# Fitting a nanobody to a plasmid stabilization protein

How does a binder cover a surface where oily and charged side chains lie side by side? Our target, a plasmid stabilization system protein from Cytophagales, poses this problem at a largely helical site that mixes aromatic and aliphatic groups with acids and bases. Burying nonpolar surface is generally favorable, but stripping water from a charge is costly unless a partner takes its place.

The target sequence, possibly a single domain of the protein: MNLIWEPDAKEDVRLIYAQLYDHSPALADDWSDELEKKVTTLLNFPEMGRLVPELQIRFIREVFVRRFRLVYQYQDNVVRVLAIRPMGRPLGKI

The starting nanobody: EVQLVESGGGVVQPGRSLRLSCAASGFRIFVFDMSWVRQAPGKGLEWIGDIYSRGSTEYNPSLKSLVTISRDDSTNTLYLQMNSLRAEDTAIYYCAKHRLVSGGAFDLWGKGTLVTVSS

All structures and outcomes here come from computation, not from experiment. Numbering runs sequentially along each chain rather than by an antibody scheme, and residues belong to the nanobody unless identified as the target's.

In the starting model, the first binding loop, CDR1, sets R28 and F30 against target W5, and V31 and F32 against target Y17. CDR2 approaches target E11 and R14, while CDR3 covers target Y17, A18 and Y21. Each mutant is made from, and compared with, the best design so far, called the parent.

## Mutant 1

R28L, R54D and R99G are predicted to impair binding. In CDR1, leucine keeps arginine's contacts with target W5 and E36 and adds target L35, but gives up the salt bridge to target E36. In CDR2, D54 loses the bridge to target E11, while framework S74 trades its hydrogen bond to target L3 for packing. Position 99 has no steady partner either way. The polar losses may outweigh the added packing, and the parent stays.

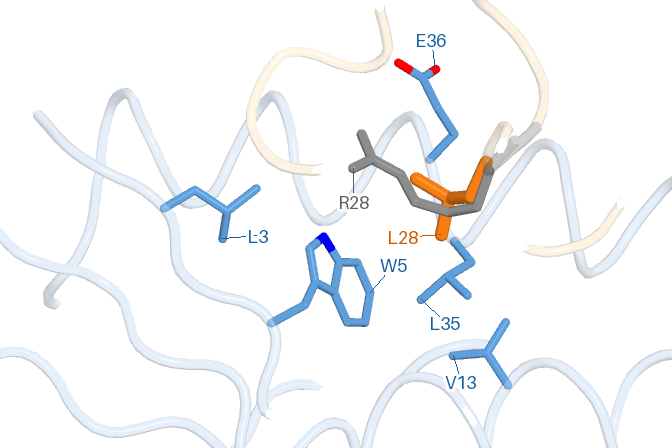
R28L beside target W5, L35 and E36, with the old side chain gray, the new one orange and target residues blue. Here and below, any dashes link polar atoms that lie close in one sampled model; the description keeps to bonds found in a majority of the models.

## Mutant 2

With R99D and L100Y in CDR3, the modelled interaction gets much weaker. The parent's L100 rests on target Y17, A18 and Y21, whereas R99 makes no lasting contact. The mutant cannot be placed reliably, so contacts cannot tell us whether the charge reversal, the larger ring or their combination is responsible.

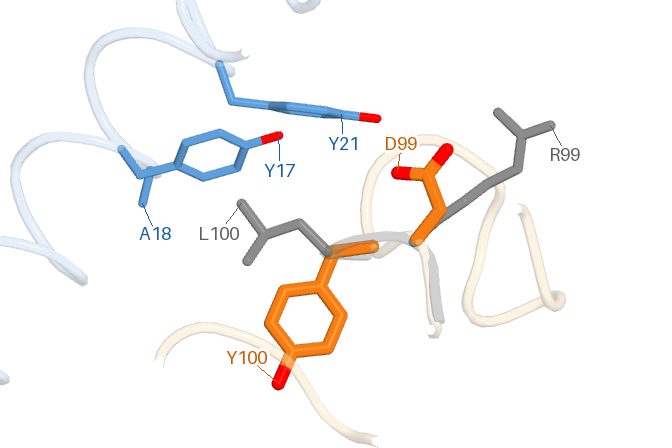
L100Y and R99D laid onto the parent's pose near target Y17, A18 and Y21.

## Mutant 3

F27W and S53E are predicted to be very harmful. F27 in CDR1 only grazes target S32 and E36, and S53 in CDR2 has a backbone hydrogen bond with target R14. Glutamate beside arginine looks attractive, yet no dependable complex emerges. Added bulk at either position may be hard to accommodate.

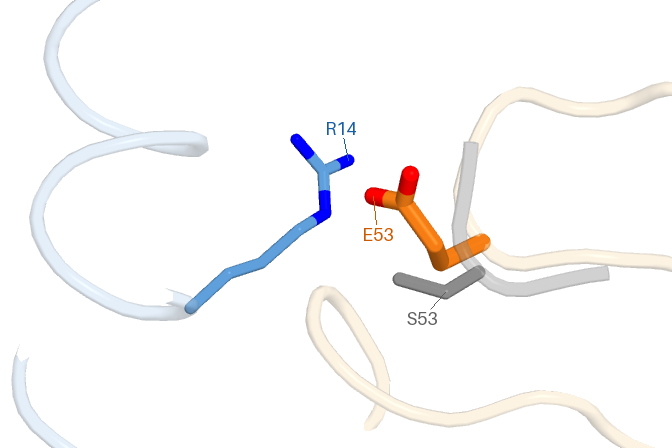
S53E overlaid on the parent's pose beside target R14.

## Mutant 4

Combining F30G, R54H and L100M greatly weakens the modelled interaction and leaves its geometry uncertain. In the parent, F30 nestles against target W5, K10 and V13. Glycine removes that ring and loosens the backbone, a plausible cost, although histidine also endangers the salt bridge to target E11 and methionine makes the CDR3 contact more flexible.

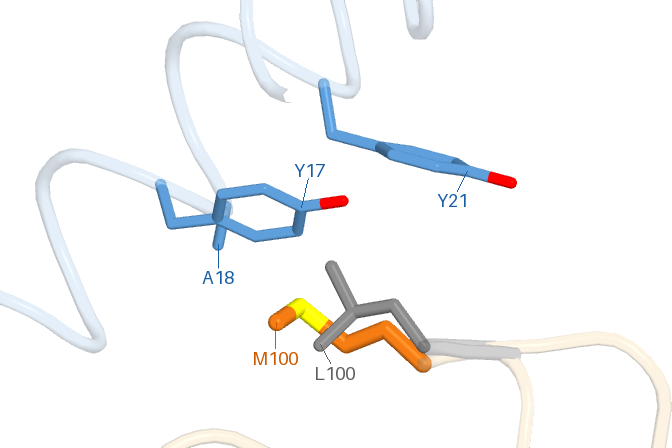
L100M superimposed on the parent's pose, with target Y17, A18 and Y21.

## Mutant 5

F30T, F32Y and L100I are predicted to impair binding severely. Threonine offers target W5 and V13 far less nonpolar surface than phenylalanine, and the other substitutions alter side chains lying on target Y17. With no trustworthy structure for the mutant, disrupted packing is only an inference.

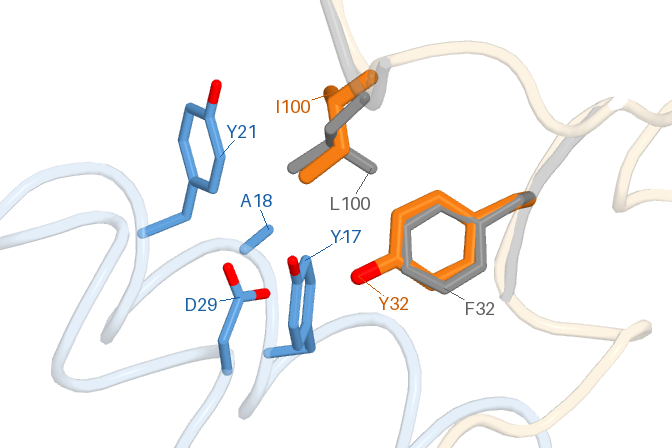
L100I and F32Y placed on the parent's pose near target Y17, A18, Y21 and D29.

## Mutant 6

After R54D and G104D, the modelled interaction is far weaker, with no settled arrangement. R54D replaces the partner of target E11 with a like charge, and G104D adds an acid at a CDR3 position without steady target contact. Repulsion could matter, as could losing glycine's backbone freedom.

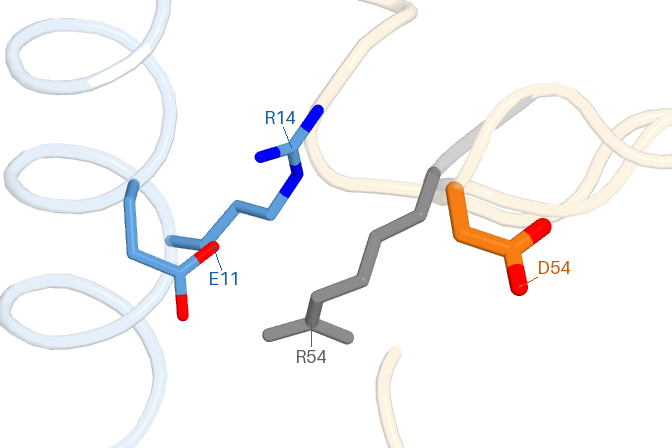
R54D laid onto the parent's pose beside target E11 and R14.

## Mutant 7

F30L, F32Y and L100I together are predicted to be very harmful. This repeats mutant 5 with leucine instead of threonine where F30 meets target W5, K10 and V13, and placement is again unreliable. A more hydrophobic residue there does not rescue the combination, though the shared changes near target Y17 remain suspects.

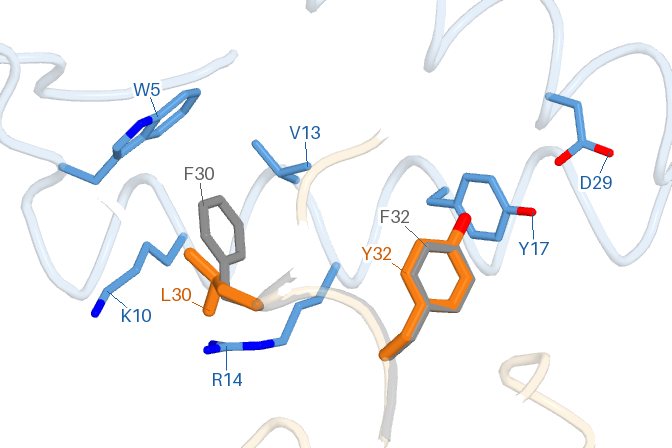
F30L and F32Y overlaid on the parent's pose among target W5, K10, V13 and Y17.

## Mutant 8

The CDR1 pair G26R and F30E makes the modelled interaction much weaker. G26 lightly brushes target S32, D33 and E36, an acidic patch that might suit arginine. Glutamate, however, would put a charge where F30 covers target W5 and V13. Burying it may be costly, but no convincing complex is available to check.

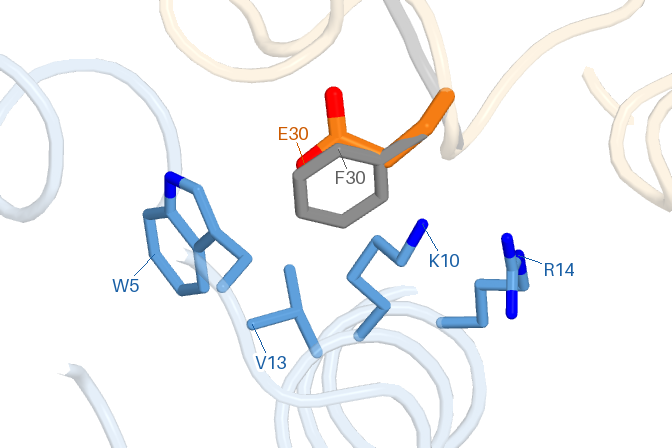
F30E on the parent's pose, with target W5, K10, V13 and R14.

## Mutant 9

R28L with F30V is predicted to impair binding sharply, and the binding mode becomes uncertain. Both original side chains touch target W5. Shrinking them together probably leaves that ring poorly covered, and leucine cannot maintain the salt bridge to target E36. The starting design is still the parent.

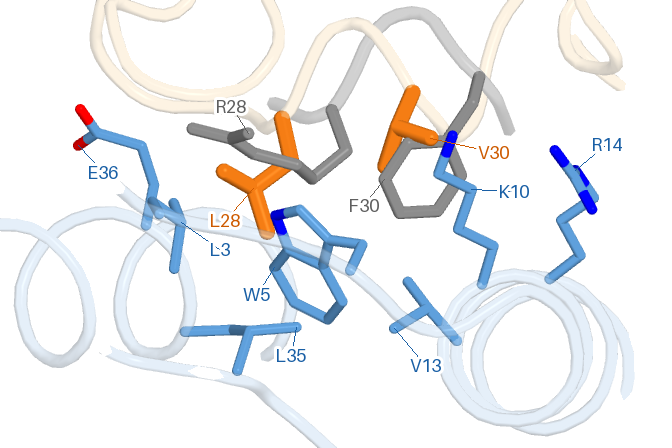
R28L and F30V near target W5, K10, V13, L35 and E36.

## Mutant 10

Y52K and L100Y are predicted to improve binding, and both pass into the new parent. Y100 meets target Y17, A18 and Y21 just as leucine does, and its broad ring may suit those tyrosines better. Position 52 in CDR2 has no steady contact before or after, but could contribute indirectly. Notice that mutant 2 also carries L100Y: the accompanying substitution matters.

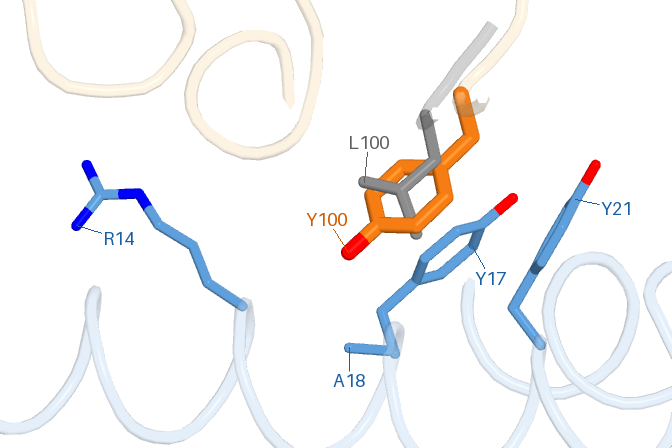
L100Y beside target R14, Y17, A18 and Y21.

## Mutant 11

With F30I and Y100V, the modelled interaction weakens greatly and has no reliable geometry. The rings facing target W5 and V13 on one side and target Y17 and Y21 on the other become smaller, branched side chains. These remain hydrophobic, which suggests that reach and shape count too.

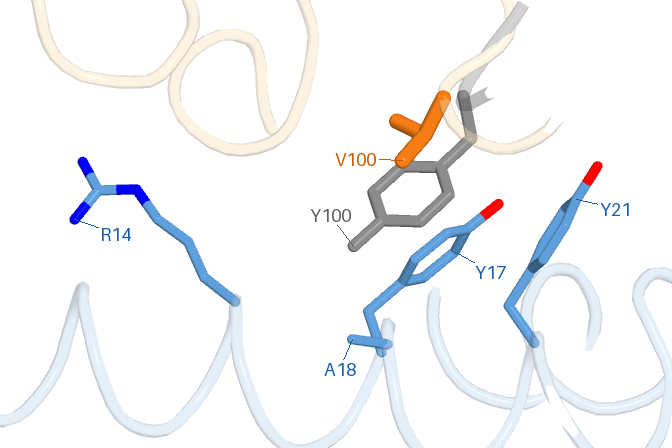
Y100V superimposed on the parent's pose near target R14, Y17, A18 and Y21.

## Mutant 12

R28H, F30I and R54D are predicted to be strongly harmful. Mostly neutral histidine and acidic aspartate are poor substitutes for the arginines paired with target E36 and E11, while isoleucine removes the ring against target W5 and V13. The complex is poorly defined, and these possible costs cannot be separated.

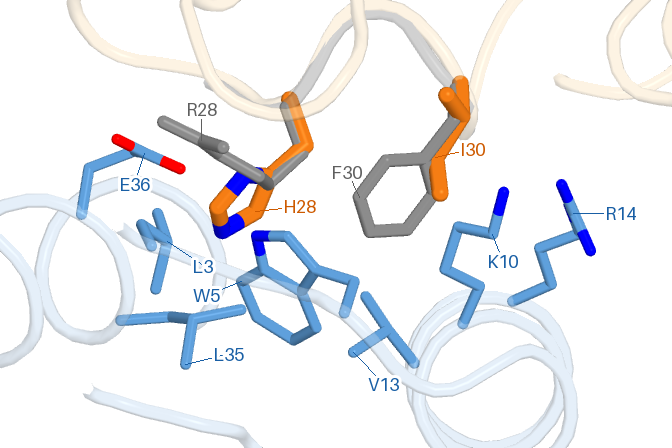
F30I and R28H laid onto the parent's pose among target W5, V13, L35 and E36.

## Mutant 13

R28K, F30M and V101L leave the modelled interaction far weaker. Each looks conservative, retaining positive charge near target E36 or nonpolar character near target V13 and Y21. Yet the nanobody finds no clear placement, perhaps because flexible lysine and methionine cannot reproduce the flat groups that arginine and phenylalanine offer target W5.

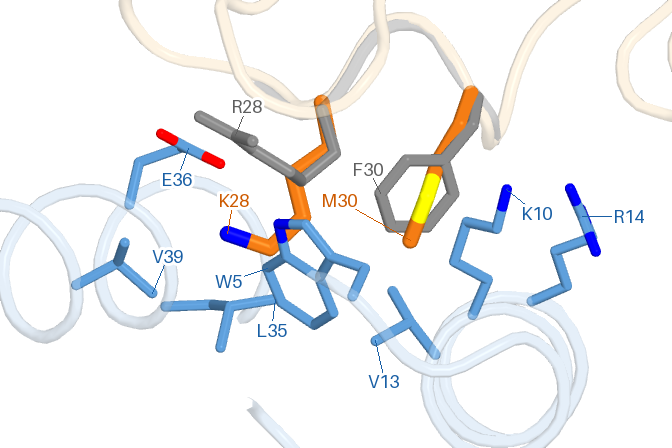
R28K and F30M overlaid on the parent's pose near target W5, K10, V13 and E36.

## Mutant 14

R28F, R54D and R99D make the modelled interaction stronger, and this mutant becomes the parent. F28 retains contact with target W5 and E36 and extends to target L35 and V39, while G26 gains a backbone hydrogen bond with target E36. D99 only skims target Y21. D54 has no steady partner, so both the bridge to target E11 and this position's like-charge approach to target R14 disappear.

Mutant 1 surrenders the same salt bridges, to target E11 and E36, but its leucine does not reach target V39. Fuller coverage of this hydrophobic patch is a reasonable explanation for the difference, although the two mutants also differ at positions 52, 99 and 100.

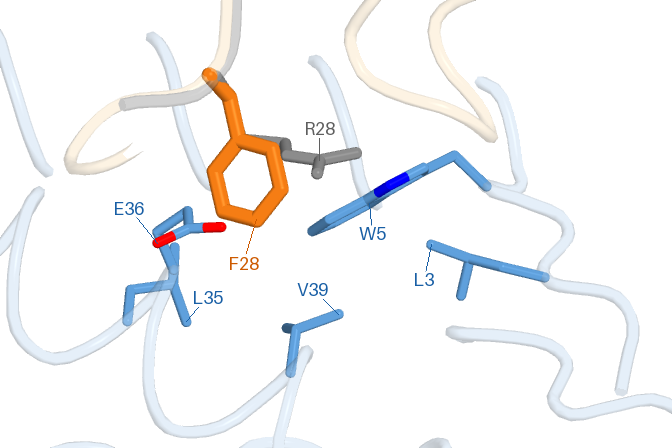
R28F among target L3, W5, L35, E36 and V39.

## Mutant 15

F28K and F32E are predicted to impair binding greatly, with no credible placement. Charges replace the ring against target W5, L35 and V39 and the ring against target Y17. Lysine could in principle pair with target E36, but that seems unlikely to repay the lost packing.

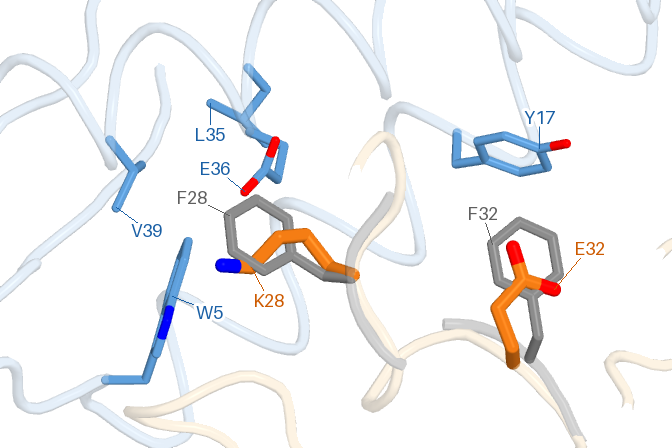
F28K and F32E on the parent's pose, with target W5, Y17, L35, E36 and V39.

## Mutant 16

Together, F32Y, S53N and V101T are predicted to be very harmful. Y32 still lies against target Y17 and adds a hydrogen bond to it, N53 keeps the backbone hydrogen bond with target R14, and T101 stays on target Y21. These contacts do not explain the loss. One possibility is that the new polar groups cost more to dehydrate than they return.

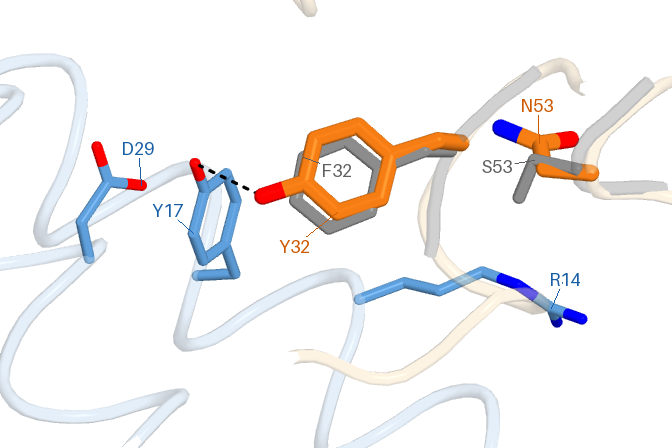
F32Y and S53N beside target R14, Y17 and D29.

## Mutant 17

Introducing F30L, F32M and Y100L weakens the modelled interaction drastically. The aromatic side chains that cover target W5, Y17 and Y21 become nonaromatic, and the nanobody's position is no longer well determined. As in mutant 11, hydrophobicity alone appears insufficient.

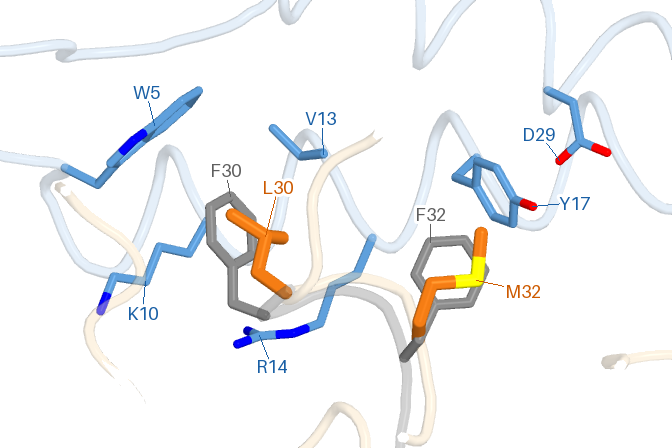
F30L and F32M near target W5, K10, V13 and Y17.

## Mutant 18

F28E and Y100F are predicted to impair binding severely. Glutamate would face the nonpolar target L35 and V39 and the like-charged target E36, making it the likelier culprit. Still, without a dependable structure or a separate test, we cannot dismiss the loss of the Y100 hydroxyl.

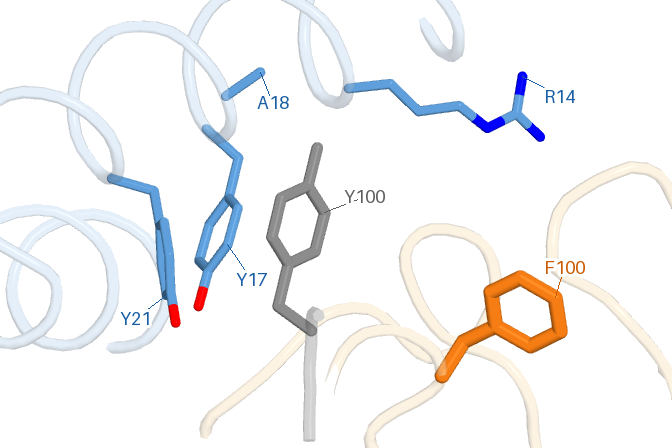
Y100F laid onto the parent's pose near target R14, Y17, A18 and Y21.

## Mutant 19

I29L, S102N and G103P are predicted to be helpful, and all are kept. Neither position 29 in CDR1 nor positions 102 and 103 in CDR3 steadily touch the target, before or after, so contacts offer no explanation. Proline might stiffen CDR3 in a useful shape, or leucine might adjust CDR1, but both ideas are conjecture.

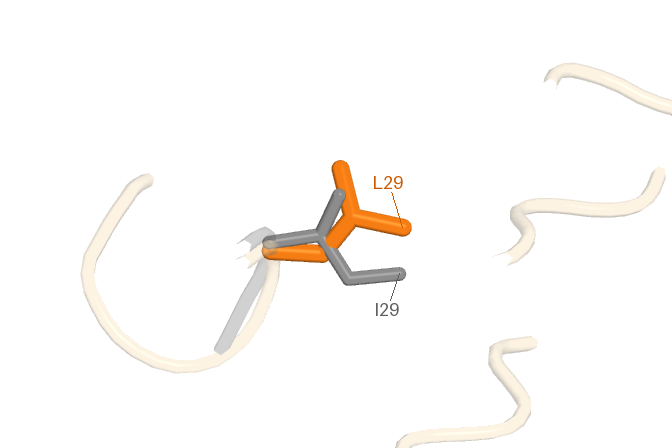
I29L, with no target residue close enough to be drawn.

## What this target wants from a binder

Mutant 19 is the best design overall, with a confidently modelled interface and far better predicted binding than the start. It carries R28F, I29L, Y52K, R54D, R99D, L100Y, S102N and G103P.

Its sequence: EVQLVESGGGVVQPGRSLRLSCAASGFFLFVFDMSWVRQAPGKGLEWIGDIKSDGSTEYNPSLKSLVTISRDDSTNTLYLQMNSLRAEDTAIYYCAKHDYVNPGAFDLWGKGTLVTVSS

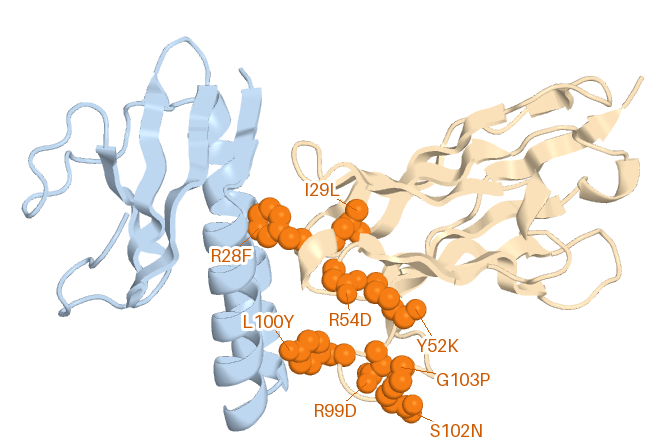
The whole final complex, with the target pale blue, the nanobody pale orange and side chains that differ from the start as orange spheres.

The predictions favor aromatic coverage of two patches. Around target W5, F28 reaches target L35 and V39, while F30 lies against target K10 and V13. Every mutant replacing F30 fares much worse, although each has other substitutions too. At the second patch, V31 and F32 cover target Y17, Y100 spans target Y17, A18 and Y21, and the small, nonpolar V101 meets target Y21.

Polar contacts complete the interface. G26 makes backbone hydrogen bonds with target D33 and E36, as F30 and S53 do with target R14. In the framework, acidic D73 pairs with target K10, and S74 hydrogen-bonds to the backbone of target L3. The starting salt bridges from positions 28 and 54 are dispensable in the final combination, and loop positions away from the target also deserve attention.

The predictions disfavor combinations that shrink the contacting rings, swap them for charges or add polar groups against the target's tyrosines, even when a new hydrogen bond appears. They favor phenylalanine at 28, 30 and 32, tyrosine at 100, and compact side chains at 53 and 101.